Engineer: The target is the Ancillary SecYEG translocon subunit/Cell division coordinator CpoB TPR domain-containing protein from unclassified Candidatus Tectomicrobia.

Target sequence: MARTIRQQIKQPDAFQTAGFQGMAWLQAHASHILLAGAAVLAAAGGAWGYGYWAAKNQEKASIAYMLAEEAKGPEEIEALRRTALQYPATRSGVMARLDLAGKLREGGQLPGAEQEYRIVLGSGAAVPMDKELAQRGLAAVLEAQGKCPEAVAIWREILARGSLISQEDLYLAVTSCQEKAGQPQEAAKTLEEFSQKFPRSPFLSEIHRERLDRLAKPAAKAAPASPAKPAK

Starting minibinder: DKKEELEEKKEKLLSQFVEIKILFKFLPIVMSSTHPSPKSEEYLREIYEEIIEESEKFFEAAEEFVELLKEIEE

Here is the predicted structure of the unmutated complex.
């Protein structure tokens, strides 16, 4: 018993040898461990700093948007433009761009409105409602420019996806644009699809009235012409 | 300092108010549908949930602002 205790004191045991090997391993890999730890801390600090900057940037964008909405007339348009350009990656910047596009459209600046709506559609900050509003505005601009095939394609995309707002008015828009483009067979096909999907829609009565009104008008003349006597 | 901190909390509070205003701009657009789809009804529910969430953030920001005002007055 006493001889065993003295031998244990005099000899290094496996625990001391393993501890020395573990320390040597740590010293041999210390630069890799320090570099890995530094890289993790740098990534965490970068993510935190970006998150703080993004939150402050979004706050500034929201205040700029609020102030722009309070401006009037041409000052409102300029303030909305400045907000959209300065804060493009924010929800408030997207909202400013949507409002700007609407004001340009109402003012008859159709190419400018089209450009702004398309920028919203490409924005990573735009939510699905923003994108549907931009699509609806873009289609209205294209229709006003006489570009019905493009407008119809956009309305059909909203219909295929399922509208966040309503679908019945989109069928009216498609039908009207197809008739204006000289495509009455396509318009009739669209109206039949609409009547099958929404057979109790009040918009069906409106479409029917519009068709009756067209039948009541002289369809053969595009310019003021001598009155044609109706055949009896 | 406290003056700069007060201004930052004011800006946060105003920005939360704007987020709520944006949600209230969407609400009547979705509610004006004559035949709401199942997708638009679900989206309306999401808008109500967002209004509640942003309102809670607004009240938290307001409490922080009031607490800082109490510290400055004392």

Analyst: All structures and outcomes here come from computational predictions of the interface, not from measurements.

Engineer: The binder's Ser15 rests against target Glu59, while its Lys25 hydrogen-bonds to target Tyr65 and forms salt bridges with Glu69 and Asp99. How would binding shift with Ser15→Asn + Lys25→Met?

Analyst: It would likely weaken. The mutant has no reliable placement on the target. Losing the salt bridges without a compensating contact may be the cause, but the two swaps cannot be separated.

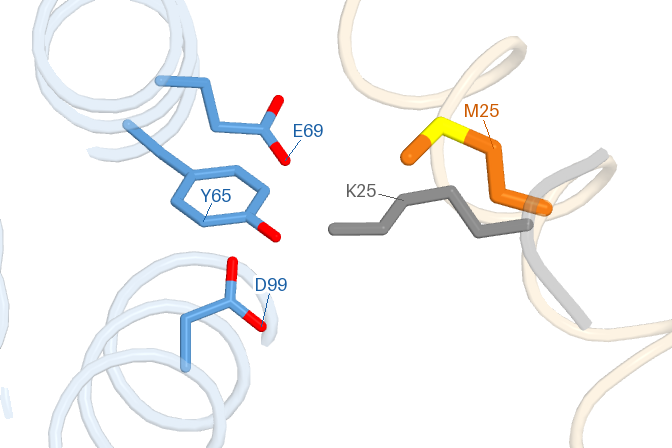
Lys25→Met laid onto the template's pose, with the old side chain gray, the new one orange, and target Tyr65, Glu69 and Asp99 blue. Throughout, dashed lines are the polar contacts of just the one model drawn; the text counts only contacts that most of the models share.

Engineer: Tyr43, in the binder's second helix, lies against target Met129 and Leu164. Does the Tyr43→Asn mutant bind more tightly?

Analyst: Yes, it is predicted to, and it becomes the template. Asn43 still touches Leu164 and adds a hydrogen bond to its backbone, which probably explains the gain. Binder Val30 picks up Met129, while binder Ser37 loses its bond to the backbone of target Ser163.

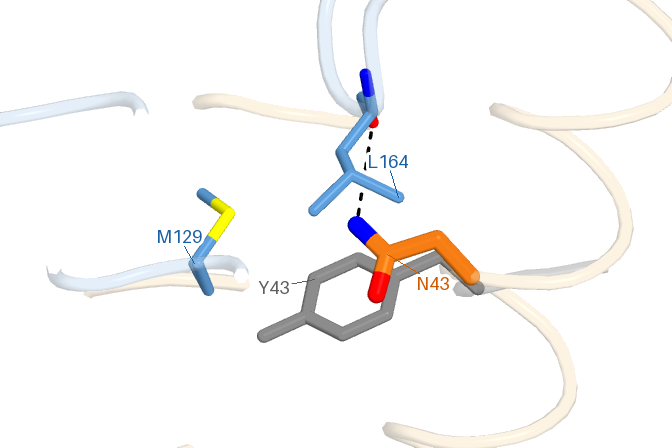
Tyr43→Asn beside target Met129 and Leu164.

Engineer: Ser40, in the same helix, sits against target Leu164 and Ile165. Should I expect Ser40→Asp to boost binding?

Analyst: No, expect a steep decline. No dependable bound arrangement emerges, perhaps because burying a carboxylate against two hydrophobic residues is costly.

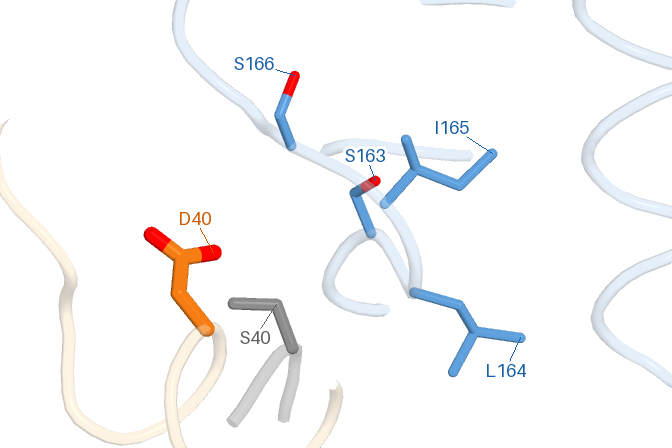
Ser40→Asp with target Ser163, Leu164, Ile165 and Ser166.

Engineer: In the binder's first helix, Glu8 grazes target Lys56, and Lys25 holds target Tyr65, Glu69 and Asp99. What would Glu8→Thr + Lys25→Leu do to binding?

Analyst: It would likely weaken greatly, and the mutant's position on the target is uncertain. Since Glu8 makes so little contact, I suspect leucine fails to replace what lysine offers that acidic patch.

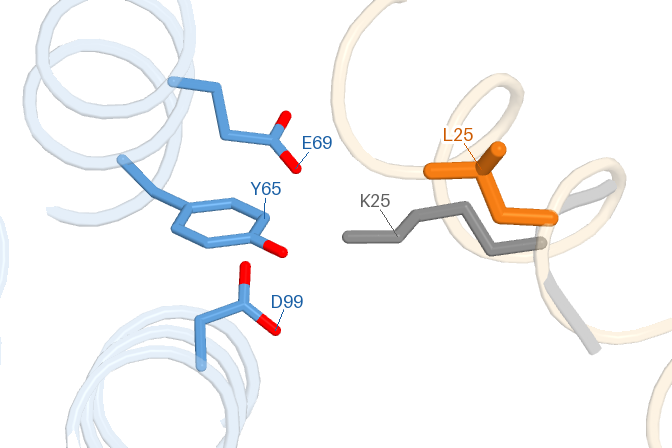
Lys25→Leu laid onto the template's pose, near target Tyr65, Glu69 and Asp99.

Engineer: Binder Leu14 touches target Ile63, and binder Ile22 meets target Tyr65 and Met95. Does Leu14→Met + Ile22→Asn bind more tightly than the template?

Analyst: No, predicted binding is weaker. Both positions keep their partners, and binder Glu19 gains a hydrogen bond to target Ser62. The polar Asn22 may be a poor match for its aromatic and hydrophobic neighbours.

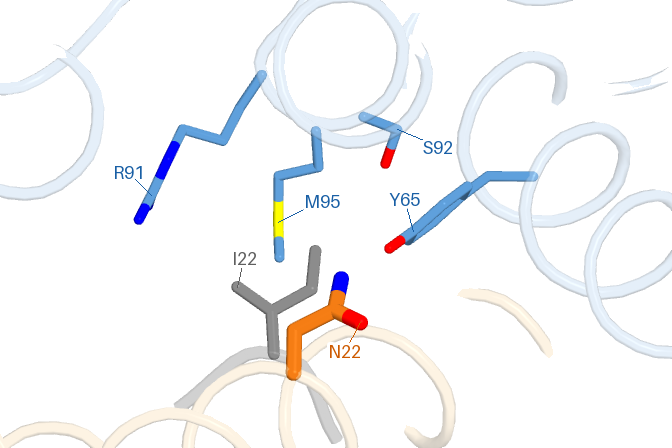
Ile22→Asn among target Tyr65, Arg91, Ser92 and Met95.

Engineer: Binder Glu11 touches target Ile63 and sits near the like-charged Glu59, while binder Lys25 has its three polar partners. Should I expect a boost from Glu11→Asp + Lys25→Arg?

Analyst: No, expect essentially no change, so the template stays. Asp11 keeps Ile63 without the close approach to Glu59. Arg25 reproduces lysine's hydrogen bond and both salt bridges, suggesting that either positive side chain fits.

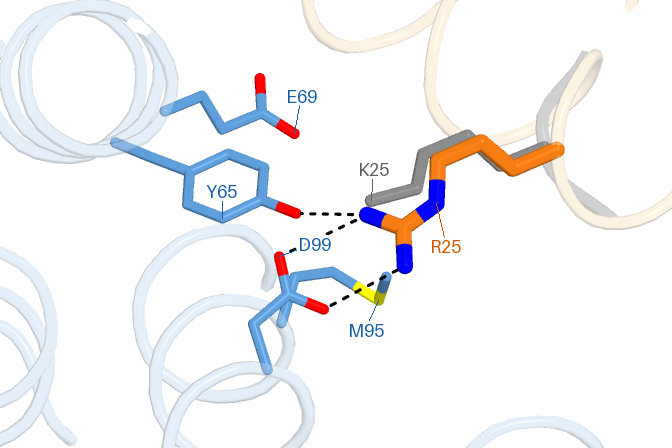
Lys25→Arg with target Tyr65, Glu69, Met95 and Asp99.

Engineer: Binder Ser15 contacts target Glu59, and Ile29, further along the first helix, contacts target Ile165. How would binding respond to Ser15→Asp + Ile29→Arg?

Analyst: It would probably weaken. Asp15 gains a hydrogen bond to target Ser62 but puts a negative charge against Glu59. Arg29 lies on target Leu133 instead of Ile165, bringing charge to a hydrophobic patch. Either mismatch could be responsible.

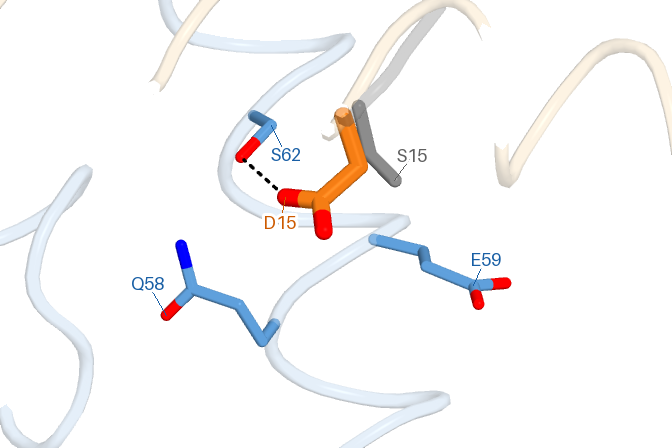
Ser15→Asp beside target Gln58, Glu59 and Ser62.

Engineer: Binder Phe26 nestles among target Met95, Met129 and Leu133. His35, in the binder's loop, hydrogen-bonds to target Glu168 and touches Phe198 and Ser201. Is binding tighter with Phe26→Tyr + His35→Asn?

Analyst: Yes, in the prediction, and both swaps enter the template. Tyr26 keeps the ring's contacts and adds a hydrogen bond to target Asp130. Asn35 retains Glu168 and Phe198, and binder Glu50 gains a salt bridge with target Arg91. The new hydroxyl plausibly helps, though neither swap is tested alone.

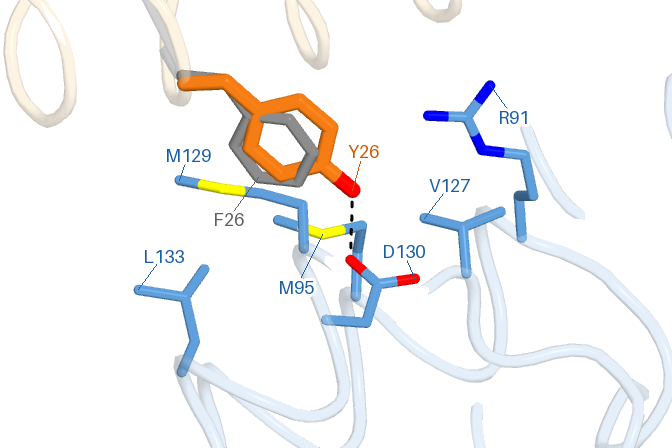
Phe26→Tyr among target Arg91, Met95, Met129, Asp130 and Leu133.

Engineer: Binder Ile22 meets target Tyr65 and Met95. Binder Lys39 touches target Gly162 and Leu164 and hydrogen-bonds to the backbone of Arg161, close to its positive charge. Should Ile22→Phe + Lys39→Asp improve binding?

Analyst: No, expect a large decline. Asp39 loses the backbone bond and only skims that target loop. Phe22 reaches target Arg91 and Ser92 as well, and Arg91 trades binder Glu50 for Glu19 and Tyr26. The lost loop anchor or crowding by the ring may be to blame.

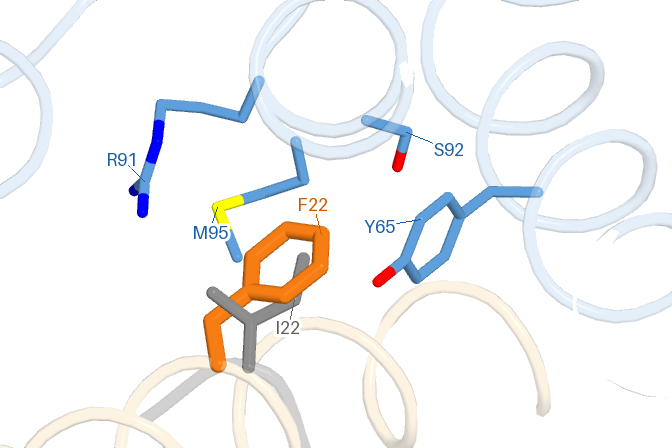
Ile22→Phe with target Tyr65, Arg91, Ser92 and Met95.

Engineer: Binder Glu11 rests on target Ile63, and binder Glu19 hydrogen-bonds to target Gln58. How would Glu11→Asn + Glu19→Gln shift binding?

Analyst: It would probably strengthen, and this mutant becomes the template. Asn11 hardly contacts the target, but Gln19 now bonds to target Ser62 and Ser92, and binder Ser15 also bonds to Ser62. The gain may reflect this network, less negative charge near target Glu59, or both.

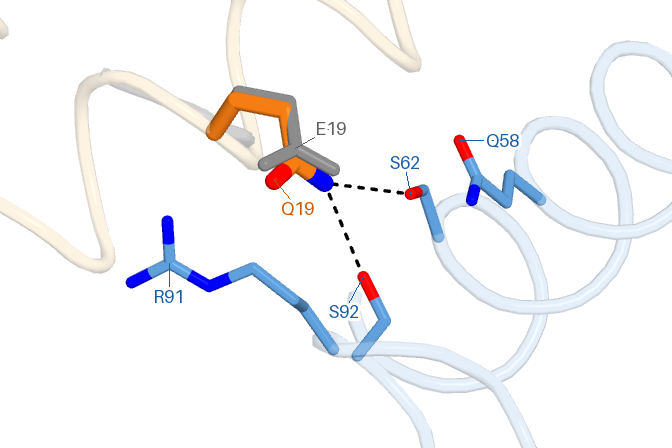
Glu19→Gln near target Gln58, Ser62, Arg91 and Ser92.

Engineer: Binder Ser15 now touches target Glu59 and bonds to Ser62. Does the Ser15→Ala mutant bind more tightly?

Analyst: No, predicted binding is essentially unchanged, and serine stays. Ala15 keeps the Glu59 contact without the hydrogen bond, so that bond seems to contribute little.

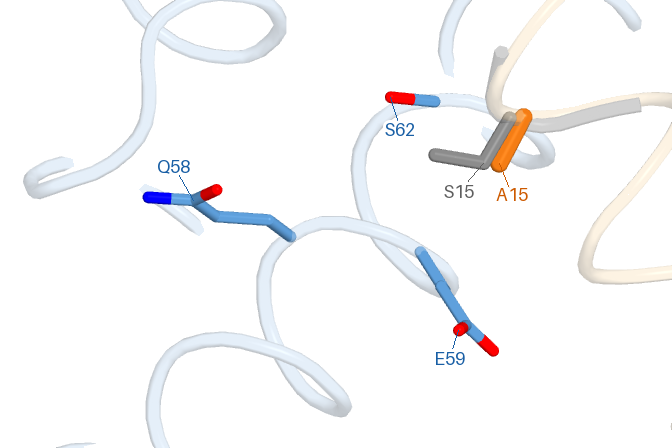
Ser15→Ala beside target Gln58, Glu59 and Ser62.

Engineer: In the binder's loop, Thr34 and Asn35 both hydrogen-bond to target Glu168, and Asn35 touches target Phe198. Should I expect a boost from Thr34→Pro + Asn35→Ser?

Analyst: No, expect about the same binding, so neither is kept. Ser35 holds Glu168 but loses Phe198. Pro34 exchanges its hydrogen bond for contact with target Phe203, which may offset the losses.

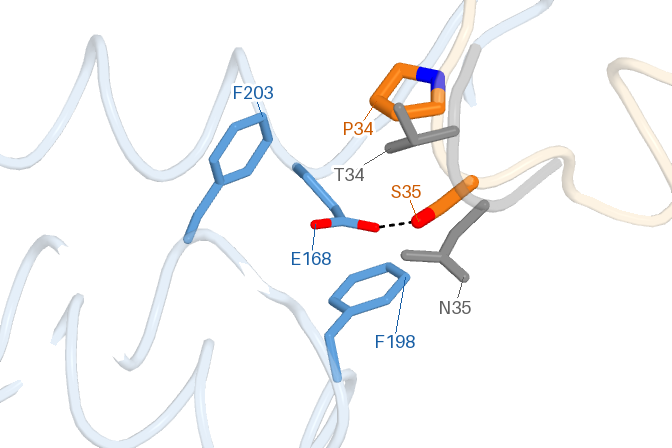
Thr34→Pro + Asn35→Ser with target Glu168, Phe198 and Phe203.

Engineer: Binder Leu14 spans target Ile63 and Met66, and binder Asn43 bonds to the backbone of target Leu164. What happens to binding with Leu14→Val + Asn43→Asp?

Analyst: It would likely weaken sharply. Val14 keeps only Met66, and Asp43 touches Leu164 without the bond, plausibly because aspartate lacks the amide's hydrogen donor. Binder Ile29 and Val30 lose target Met129, and binder Lys39 loses its bond to target Arg161. New contacts with target Ser92, Ile165 and Gln167 apparently cannot compensate, and either swap may contribute.

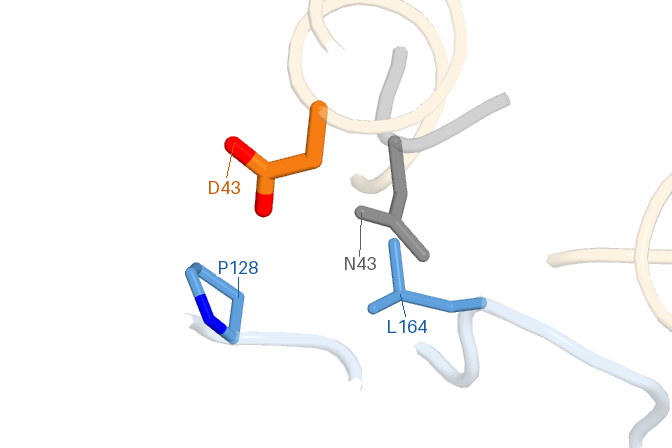
Asn43→Asp near target Pro128 and Leu164, with the template laid onto the mutant's pose.

Engineer: Binder Leu14 lies on target Ile63 and Met66, and binder Lys25 engages target Tyr65, Glu69 and Asp99. Does Leu14→Met + Lys25→Tyr tighten binding?

Analyst: No, modelled binding is about the same, and the template stands. Met14 touches only Met66. Tyr25 gives up all three polar links and leans on target Met95, so aromatic packing may be able to stand in for the charge.

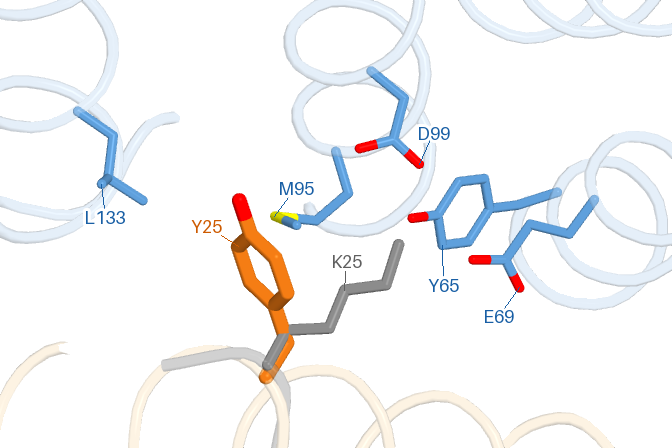
Lys25→Tyr among target Tyr65, Glu69, Met95, Asp99 and Leu133.

Engineer: Binder Ser15 contacts target Glu59 and Ser62, and binder Asn43 has its bond to target Leu164. Should I expect Ser15→Leu + Asn43→Met to boost binding?

Analyst: No, expect a decline. Leu15 lies against target Gln58 and Glu59, and Met43 against Leu164, neither making a hydrogen bond. Binder Phe17 gains target Met66, but binder Gln19 and Lys39 lose target Ser92 and Leu164, respectively. Since alanine is tolerated at position 15, leucine's bulk or the missing Asn43 bond is a likelier cause than losing the serine hydroxyl.

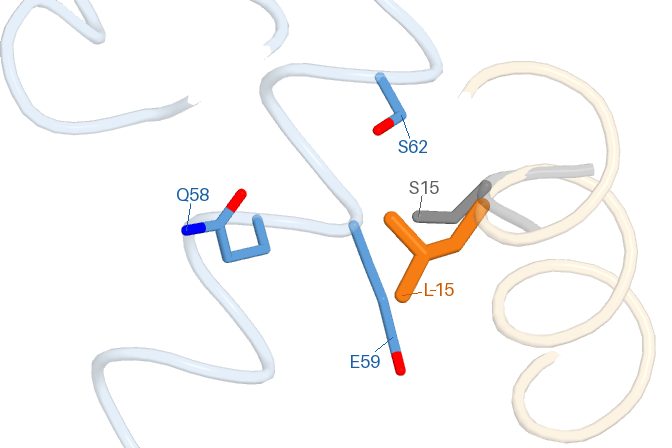
Ser15→Leu beside target Gln58, Glu59 and Ser62.

Engineer: Which design comes out best overall?

Analyst: The template carrying Glu11→Asn + Glu19→Gln + Phe26→Tyr + His35→Asn + Tyr43→Asn, which is predicted to bind far better than the start, with a confidently modelled interface.

Its sequence: DKKEELEEKKNKLLSQFVQIKILFKYLPIVMSSTNPSPKSEENLREIYEEIIEESEKFFEAAEEFVELLKEIEE

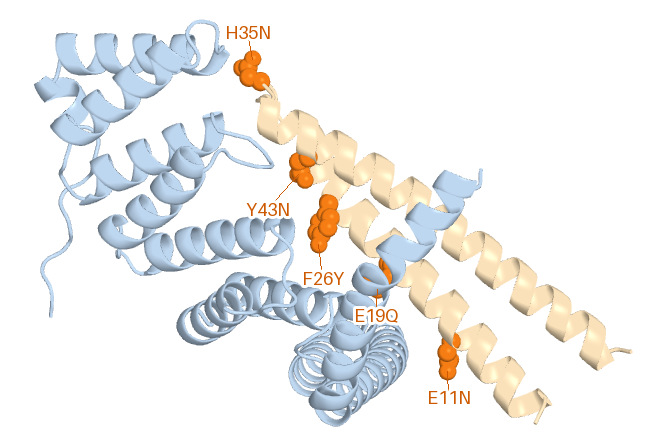
The final complex, with the target pale blue, the binder pale orange and side chains that differ from the start as orange spheres.

Engineer: What does this target want from a binder?

Analyst: The predictions favor a hydrophobic face on the binder's first helix. Leu14, Val18, Ile22, Ile29 and Val30 cover target Ile63, Met66, Met95, Met129, Leu133 and Ile165. Within that face, they favor a tyrosine at 26 that both packs and bonds to target Asp130 and Arg91, and neutral amides at 11 and 19. Position 25 suits lysine or arginine facing target Glu69 and Asp99, though tyrosine appears tolerated.

The binder's loop accepts some change while keeping a hydrogen bond to target Glu168. On its second helix, the predictions favor Lys39 and Asn43 as donors to the target's backbone, with a small, uncharged Ser40 between them and Glu50 paired with target Arg91.

The clearest thing to avoid is aspartate at binder position 40. With less certainty, because they come in paired swaps, the predictions also disfavor aspartate at 39 or 43, methionine at 43, arginine at 29, methionine or leucine at 25, asparagine or phenylalanine at 22, and side chains larger than serine at 15.